# Fitting a minibinder to the sheet of a DUF1828 protein

The binder covered a stretch of beta sheet on a DUF1828 domain-containing protein from Marinilactibacillus. This surface had a hydrophobic middle, with acidic side chains and lysines around its rim.

Target sequence: MTAKNQIRDLLENTYGKIITKELESGETEFVYHADYLDHPFLLIVQIDEAQKLLIMSIMFTDSNADQLLLNQEELKSLKEQYPKYFVDLIDQNLVLTDAINFLKDTYSIEFVEERLSKLEAEAYTILDKIYG

Starting minibinder, 72 residues: NNGLSLFARILEAIERNFRRRLDKIKKVAKENPEKVTPELAEKIAELQRMVEEKDDPDSTQKLVLDIQERLD

Computed backbone of the complex, before any changes:
């Protein structure tokens, strides 16, 4: 079973409805529209089979968020608080990203599940800090 | 929006993150030369090459974290 098929199965079993997009450049993108206490976010899982790269991201999409809460000082603070994630703004949305290479000796679908669960838990923590 | 896919924009954000961390690591190393062993200097040089060559982000991230821990 390919890594893509294992990851699709994991996401469908965990979240149910997953939006799948095949990019012209060859990557596969899975998107789950989530919310936490009425605050929407996206869970995005992208697979580049050619480079054996799995990218998992949380994008905070609440359009009513005060952008002043995500100014440069707050962004710098979040980057320092979460050094194991790539933290940035994409289209003024806060994004946390984790990257995994399939070729590593430690790759398994269970490892992906653990990393995904940890990333999702941080989304809840961040939403609690912003809106709590 | 720019004209890049979300995948490409996330990769650009990862690359920006690595450049920022490399610059910070180099600054901290200059300010604390007593912490910079020959082994750590080799790792910083390796990180520089990985960032410039846009090497595997998983491996690059692990090296960043290793260097930061040694500088603490």
């Amino acid at each position: 079973m390919t890594a893509k098929n294992q990851i699709r199965d994991l996401l469908e079993n965990t979240y149910g409805k997953i939006i799948t997009k095949e990019l012209e450049s060859g990557e596969t993108e899975f998107v789950y529209h989530a919310d936490y206490l009425d605050h929407p976010f996206l869970l995005i899982v992208q697979i580049d089979e050619a480079q054996k790269l799995l990218i998992m991201s949380i994008m905070f999409t609440d359009s009513n968020a005060d952008q002043l809460l995500l100014n440069q000082e707050e962004l710098k603070s979040l980057k320092e608080q979460y050094p194991k994630y790539f933290v940035d703004l994409i289209d003024q949305n806060l994004v946390l990203t984790d990257a995994i290479n399939f070729l590593k000796d430690t790759y398994s679908i269970e490892f992906v599940e653990e990393r995904l669960s940890k990333l999702e838990a941080e989304a809840y923590t961040i939403l609690d800090k912003i809106y709590g | 929006n720019n004209g890049l896919s979300l995948f490409a924009r996330i990769l650009e954000a990862i690359e920006r993150n690595f450049r920022r961390r490399l610059d910070k690591i180099k600054k901290v190393a200059k300010e604390n030369p007593e912490k910079v062993t020959p082994e750590l200097a080799e790792k910083i040089a390796e990180l520089q090459r990985m960032v410039e060559e846009k090497d595997d982000p998983d491996s690059t991230q692990k090296l960043v974290l290793d260097i930061q821990e040694r500088l603490d």

Binder helix 1 lay across target Ile44, Ile55, Ile90 and Phe86, while helix 3 reached target Ala99 through Asn101 and the loop holding Pro83 and Lys84. All structures and binding outcomes here were predicted by computation, and none was measured.

Each design was compared with the parent sequence, meaning the best one up to that point. Substitutions always refer to the binder.

## The starts of helices 1 and 3

The first design changed Ser5 to Thr and Asp58 to Arg, and predicted affinity fell sharply. Asp58, early in helix 3, had hydrogen-bonded to the backbone of target Asn101. Arginine gave that up for salt bridges with target Asp98 and Asp105, and came close to the like charge of target Arg115. Thr5, in the loop before helix 1, rested against target Leu23. Losing the backbone bond may have hurt, but the effects of the two substitutions could not be separated.

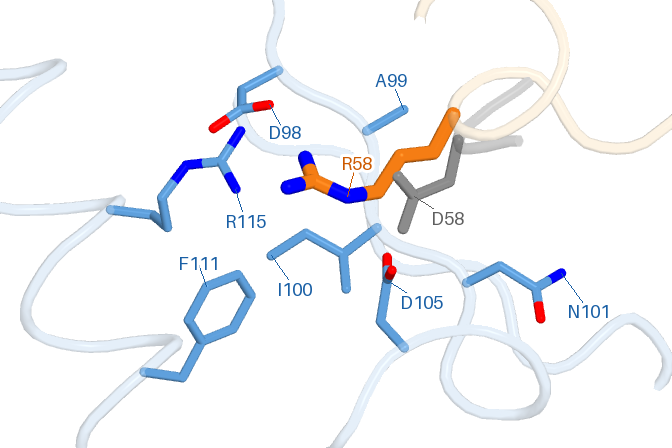
Asp58 to Arg, with the old side chain gray, the new one orange, and target residues including Asp98, Asn101, Asp105 and Arg115 blue. These views use one predicted model apiece and draw its polar contacts as dashes; the text goes by what most predictions agree on, which may be fewer bonds.

## Along helix 1

Changing Arg9 to Lys and Lys24 to Gln left predicted binding about the same. Lys9 preserved the salt bridge to target Asp91 and lay against target Ile90, as one might expect from a swap of long, positive side chains. Gln24 lost only a glancing contact with target Glu80. Neither substitution was kept.

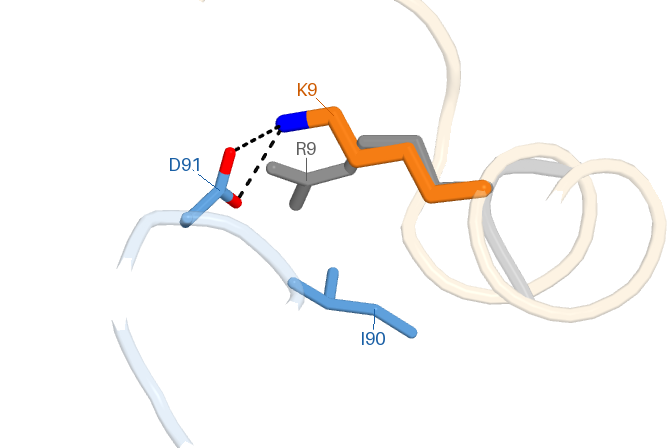
Arg9 to Lys beside target Ile90 and Asp91.

Leu11 to Met brought a predicted gain. Leucine had touched target Ile55, whereas methionine reached both Ile55 and Leu53, although binder Phe7 lost its own contact with target Ile55. The longer, unbranched side chain probably fitted this hydrophobic patch more easily. Met11 became part of the parent sequence.

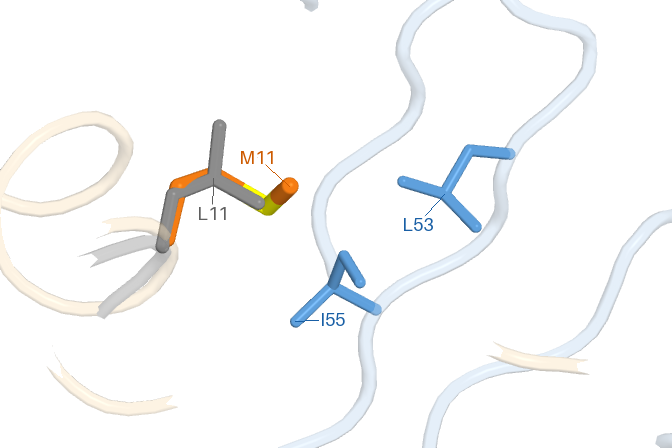
Leu11 to Met with target Leu53 and Ile55.

With Arg9 to Ala, predicted binding was weaker. Alanine still touched target Ile90 but could not pair with target Asp91, and added packing by binder Phe7 and Ala13 did not compensate. One reading is that this spot beside an acidic loop residue preferred a polar side chain with more reach than a methyl group. Arg9 stayed.

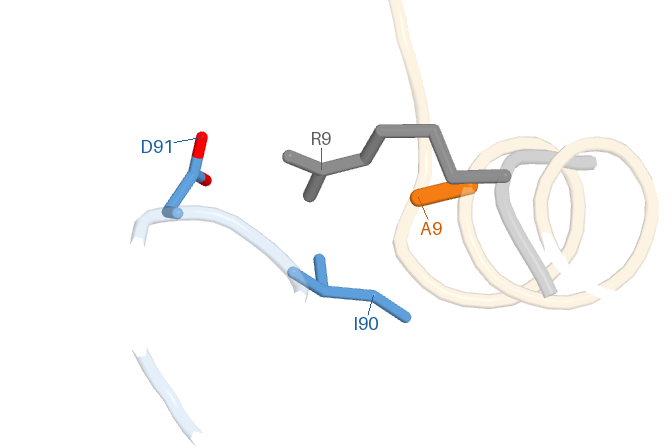
Arg9 to Ala near target Ile90 and Asp91.

Arg20 to Val was inferior by the score. Arginine had leaned on target Lys79 despite their shared positive charge, while valine made no lasting contact with the target. The hydrocarbon stem of a lysine is a useful packing surface, and losing it apparently cost more than relieving the repulsion saved.

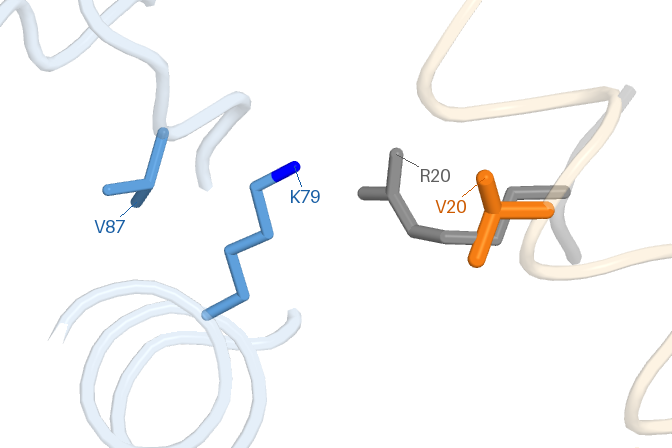
Arg20 to Val with target Lys79 and Val87.

## The margins of the interface

Pairing Ser5 to Leu with Leu65 to Gly produced a large predicted loss. The original residues had only grazed the target, Ser5 at target Leu23 and Leu65 at target Pro83 and Lys84. The altered binder could not be placed reliably, so there were no new contacts to interpret. Glycine may have destabilized helix 3, but either substitution could have been responsible.

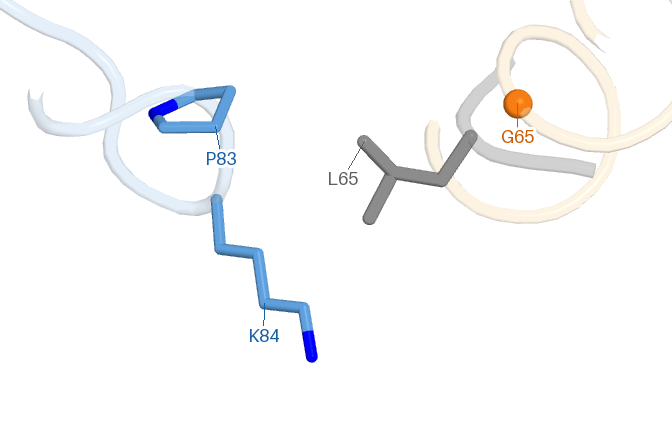
Leu65 to Gly with target Pro83 and Lys84.

Ser5 to Tyr, on its own, made predicted binding much weaker. The ring found no stable partner on the target. Nearby, binder Phe7 picked up target Leu23 while binder Ile10 lost target Ile90. A bulky residue in this loop may have shifted the seating of helix 1, though these modest contact changes did not explain so large a drop.

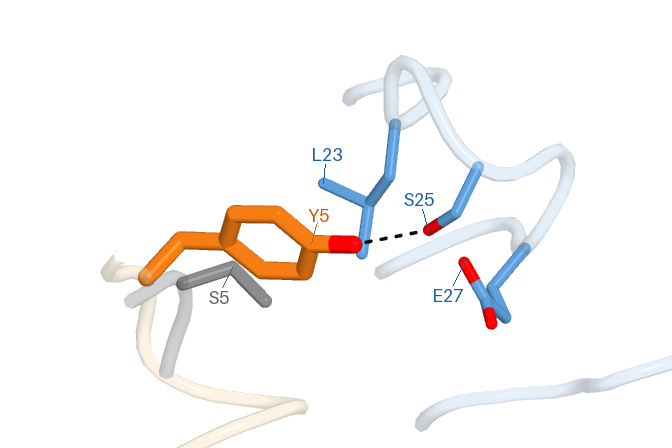
Ser5 to Tyr near target Leu23, Ser25 and Glu27.

## Around target Phe86 and Asn101

When Ala13 to His was combined with Pro57 to Val, predicted affinity fell steeply. On helix 1, alanine had touched only target Asp88, and histidine added Phe86, Val87 and Ile90. At the start of helix 3, valine kept proline's contacts with target Leu53 and Ala99, reached Phe86 and used its backbone to hydrogen-bond to Asn101. However, binder Ile10 lost target Ile90 and Thr97. The new contacts may have displaced better ones, or proline's rigidity may have mattered, but neither substitution was tested alone.

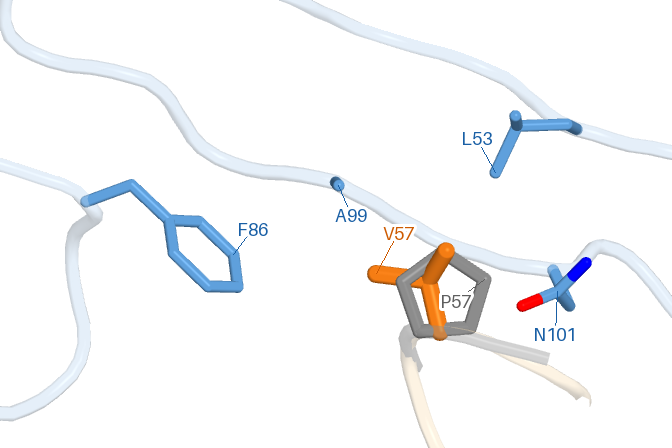
Pro57 to Val among target Leu53, Phe86, Ala99 and Asn101.

Asp58 to Met was far inferior by the score. Methionine still lay against target Ile100 and Asn101, but the hydrogen bond to the Asn101 backbone disappeared. Binder Asp56 also lost its salt bridge with target Lys104, and binder Pro57 came off target Ala99. This suggested that the carboxylate helped position the whole corner in a way that packing alone could not.

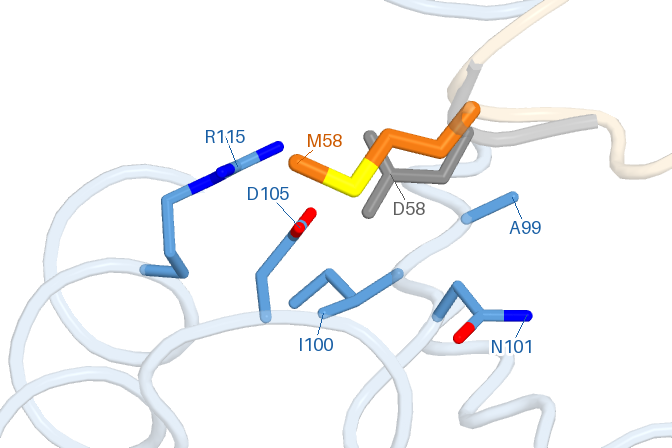
Asp58 to Met beside target Ala99, Ile100 and Asn101.

Asp58 to Glu left predicted affinity essentially unchanged. Glutamate retained the bond to the backbone of target Asn101 and the contact with Ile100, although binder Ile10 and Pro57 lost some packing. An extra methylene seemed tolerable as long as the carboxylate reached the backbone. The parent sequence kept Asp58.

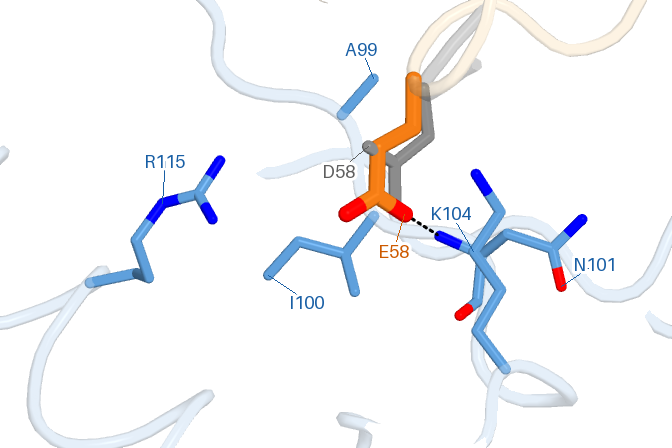
Asp58 to Glu beside target Ile100, Asn101 and Lys104.

A design carrying Arg9 to His and Asn17 to Trp showed a large predicted loss. His9 touched target Ile90 without arginine's salt bridge to Asp91. Trp17, midway along helix 1, sat on target Phe86 as asparagine had. Meanwhile, binder Ile10 lost target Ile90, and binder Arg21 lost its bond to the backbone of target Pro83. Crowding by the indole was a plausible cause, though histidine could have contributed.

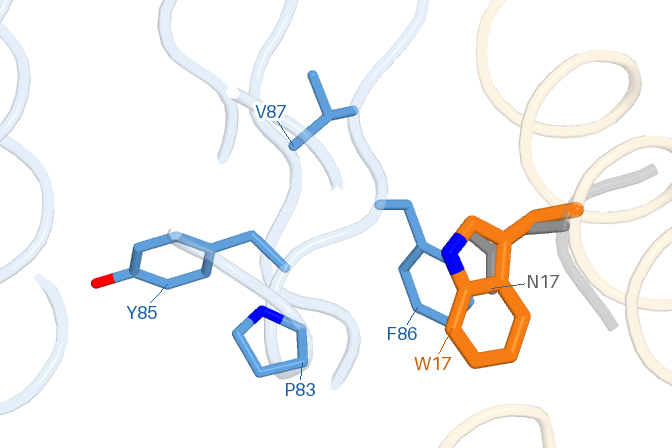
Asn17 to Trp near target Pro83, Tyr85, Phe86 and Val87.

## The polar patch at target Asp48

Phe7 to Thr weakened predicted binding greatly. The ring, early in helix 1, had spanned target Glu27, Gln46 and Asp48. Threonine kept only Gln46 of these and formed a hydrogen bond to target Glu29, while binder Met11 lost target Leu53. A small polar side chain apparently could not replace the broad aromatic surface, even with a new bond.

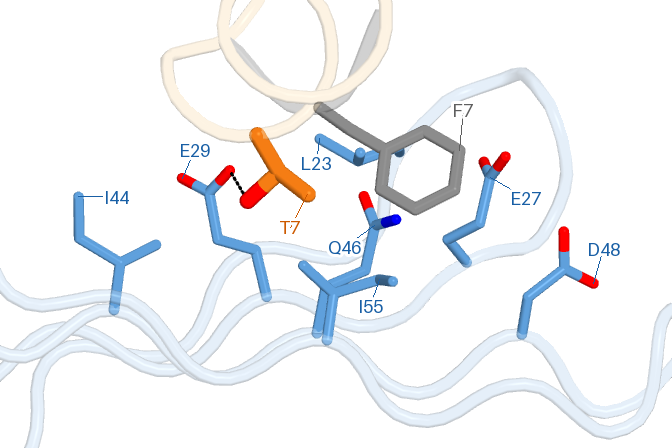
Phe7 to Thr with target Glu27, Glu29, Gln46 and Asp48.

With Phe7 to Tyr, predicted affinity rose. Tyrosine retained the ring's contacts, added target Ile55 and hydrogen-bonded to target Asp48, although binder Met11 again lost target Leu53. The likely advantage was a hydroxyl that could donate to a carboxylate while the ring went on covering the sheet. Tyr7 joined Met11 in the parent sequence.

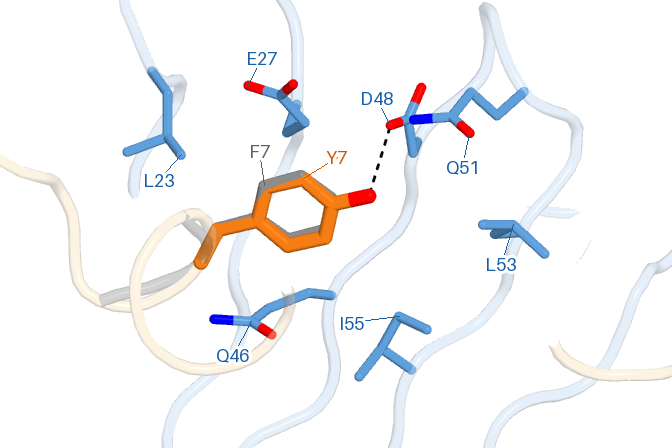
Phe7 to Tyr with target Glu27, Gln46, Asp48 and Ile55.

## The start of helix 3 and the charged rim

Asp58 to Val gave a predicted loss. Valine fitted against target Ala99, Ile100 and Asn101, but its side chain could not hydrogen-bond to the backbone, and binder Pro57 lost target Ala99. As with methionine, hydrophobic contact seemed a poor trade for that polar anchor.

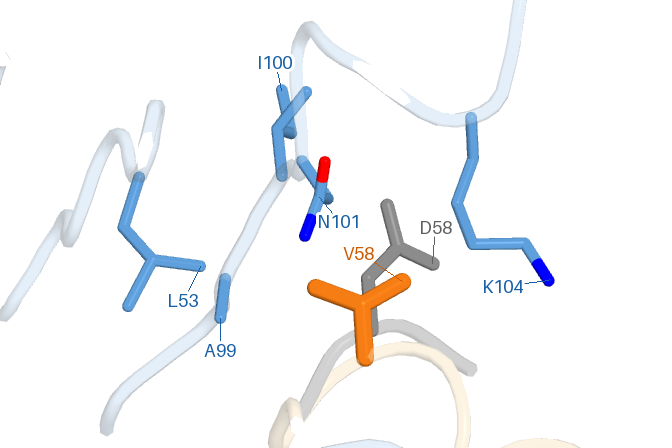
Asp58 to Val near target Ala99, Ile100 and Asn101.

Arg20 to Phe together with Ser59 to Thr was superior by the score. In the parent sequence, Arg20 had sat near the like charge of target Lys79 and no longer packed against it. Phenylalanine lay along Lys76, Lys79 and Glu80 of the target helix, and binder Arg21 moved its hydrogen bond from the backbone of target Pro83 to that of Lys79. Thr59, on helix 3, kept serine's bond to target Lys104.

Packing without repulsion made Phe20 an appealing explanation, but a contribution from Thr59 could not be excluded. Both were carried forward.

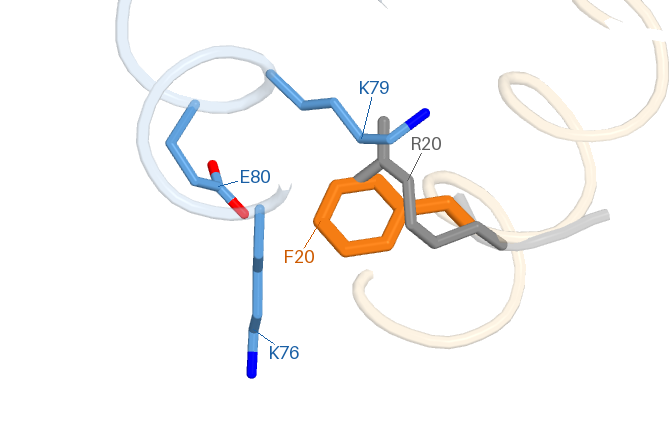
Arg20 to Phe beside target Lys76, Lys79 and Glu80.

Arg16 to Ile lowered predicted affinity. Arginine had reached from helix 1 to form a salt bridge with target Asp88, whereas isoleucine found no steady partner. Binder Ile14 also lost target Thr97. Binder Arg21 and Gln61 regained hydrogen bonds to the target backbone, but these apparently did not make up for the missing charge pair.

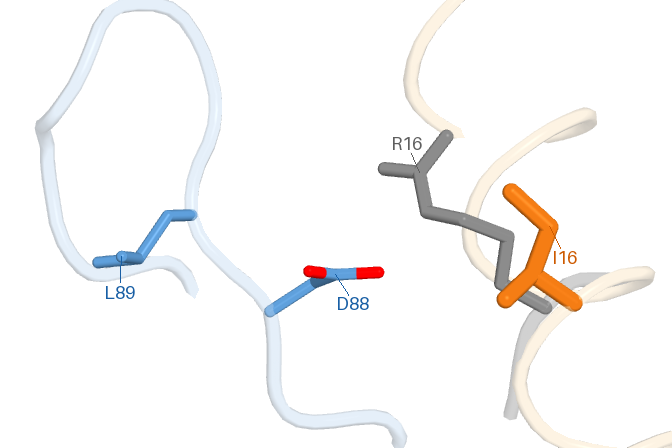
Arg16 to Ile near target Asp88 and Leu89.

Arg9 to Asn made no appreciable difference to predicted binding. Asparagine gave up the salt bridge to target Asp91 and rested on target Ile90, so that bridge appeared dispensable here. Alanine had also touched target Ile90 yet fared worse in an earlier parent sequence. Polarity or size may have separated them, but the contacts did not settle it. Arg9 was retained.

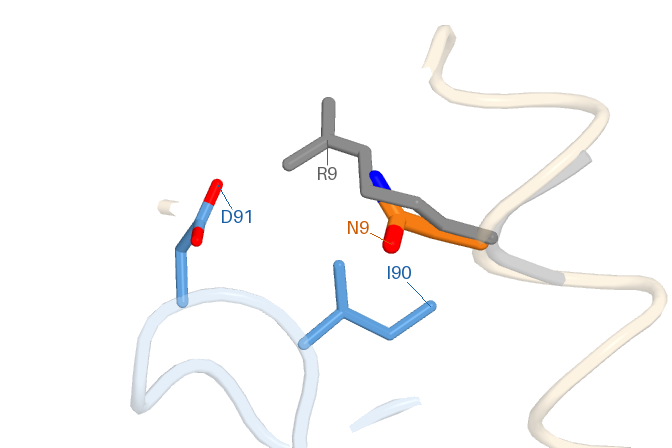
Arg9 to Asn beside target Ile90 and Asp91.

## The whole interface

The best design combined Phe7 to Tyr, Leu11 to Met, Arg20 to Phe and Ser59 to Thr. Its predicted binding was far stronger than that of the starting binder, and its interface was modelled with confidence.

Final sequence: NNGLSLYARIMEAIERNFRFRLDKIKKVAKENPEKVTPELAEKIAELQRMVEEKDDPDTTQKLVLDIQERLD

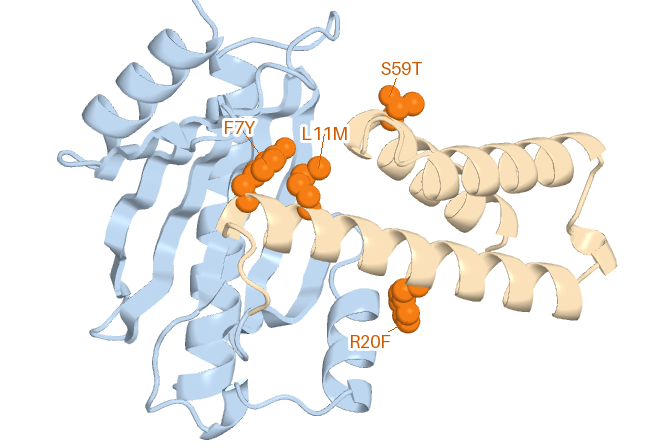
The final complex, with the target pale blue, the binder pale orange and the side chains that differ from the start as orange spheres.

Along binder helix 1, the predictions favored an aromatic ring with a hydrogen-bond donor at position 7, facing target Asp48, and a flexible hydrophobic side chain at 11, over target Ile55. They favored a positive residue at 16 for target Asp88, while position 9 accepted arginine, lysine or asparagine. Phenylalanine at 20, tested only alongside Thr59, suited the lysine stems of the target helix. Binder Leu6, Ile10, Ile14 and Phe18 supplied further hydrophobic packing but were never varied. On helix 3, the preference was for aspartate or glutamate at 58, bonded to the backbone of target Asn101.

The predictions went against hydrophobic residues at 58, isoleucine at 16, and cutting positions 7, 9 and 20 down to threonine, alanine and valine, respectively. Every design that replaced Ser5 did much worse, though only tyrosine was tested alone. His13 with Val57, His9 with Trp17, and Leu5 with Gly65 were disfavored as pairs. Overall, the favored designs extended their reach on the target while keeping the central packing and the bond from position 58 to the target backbone.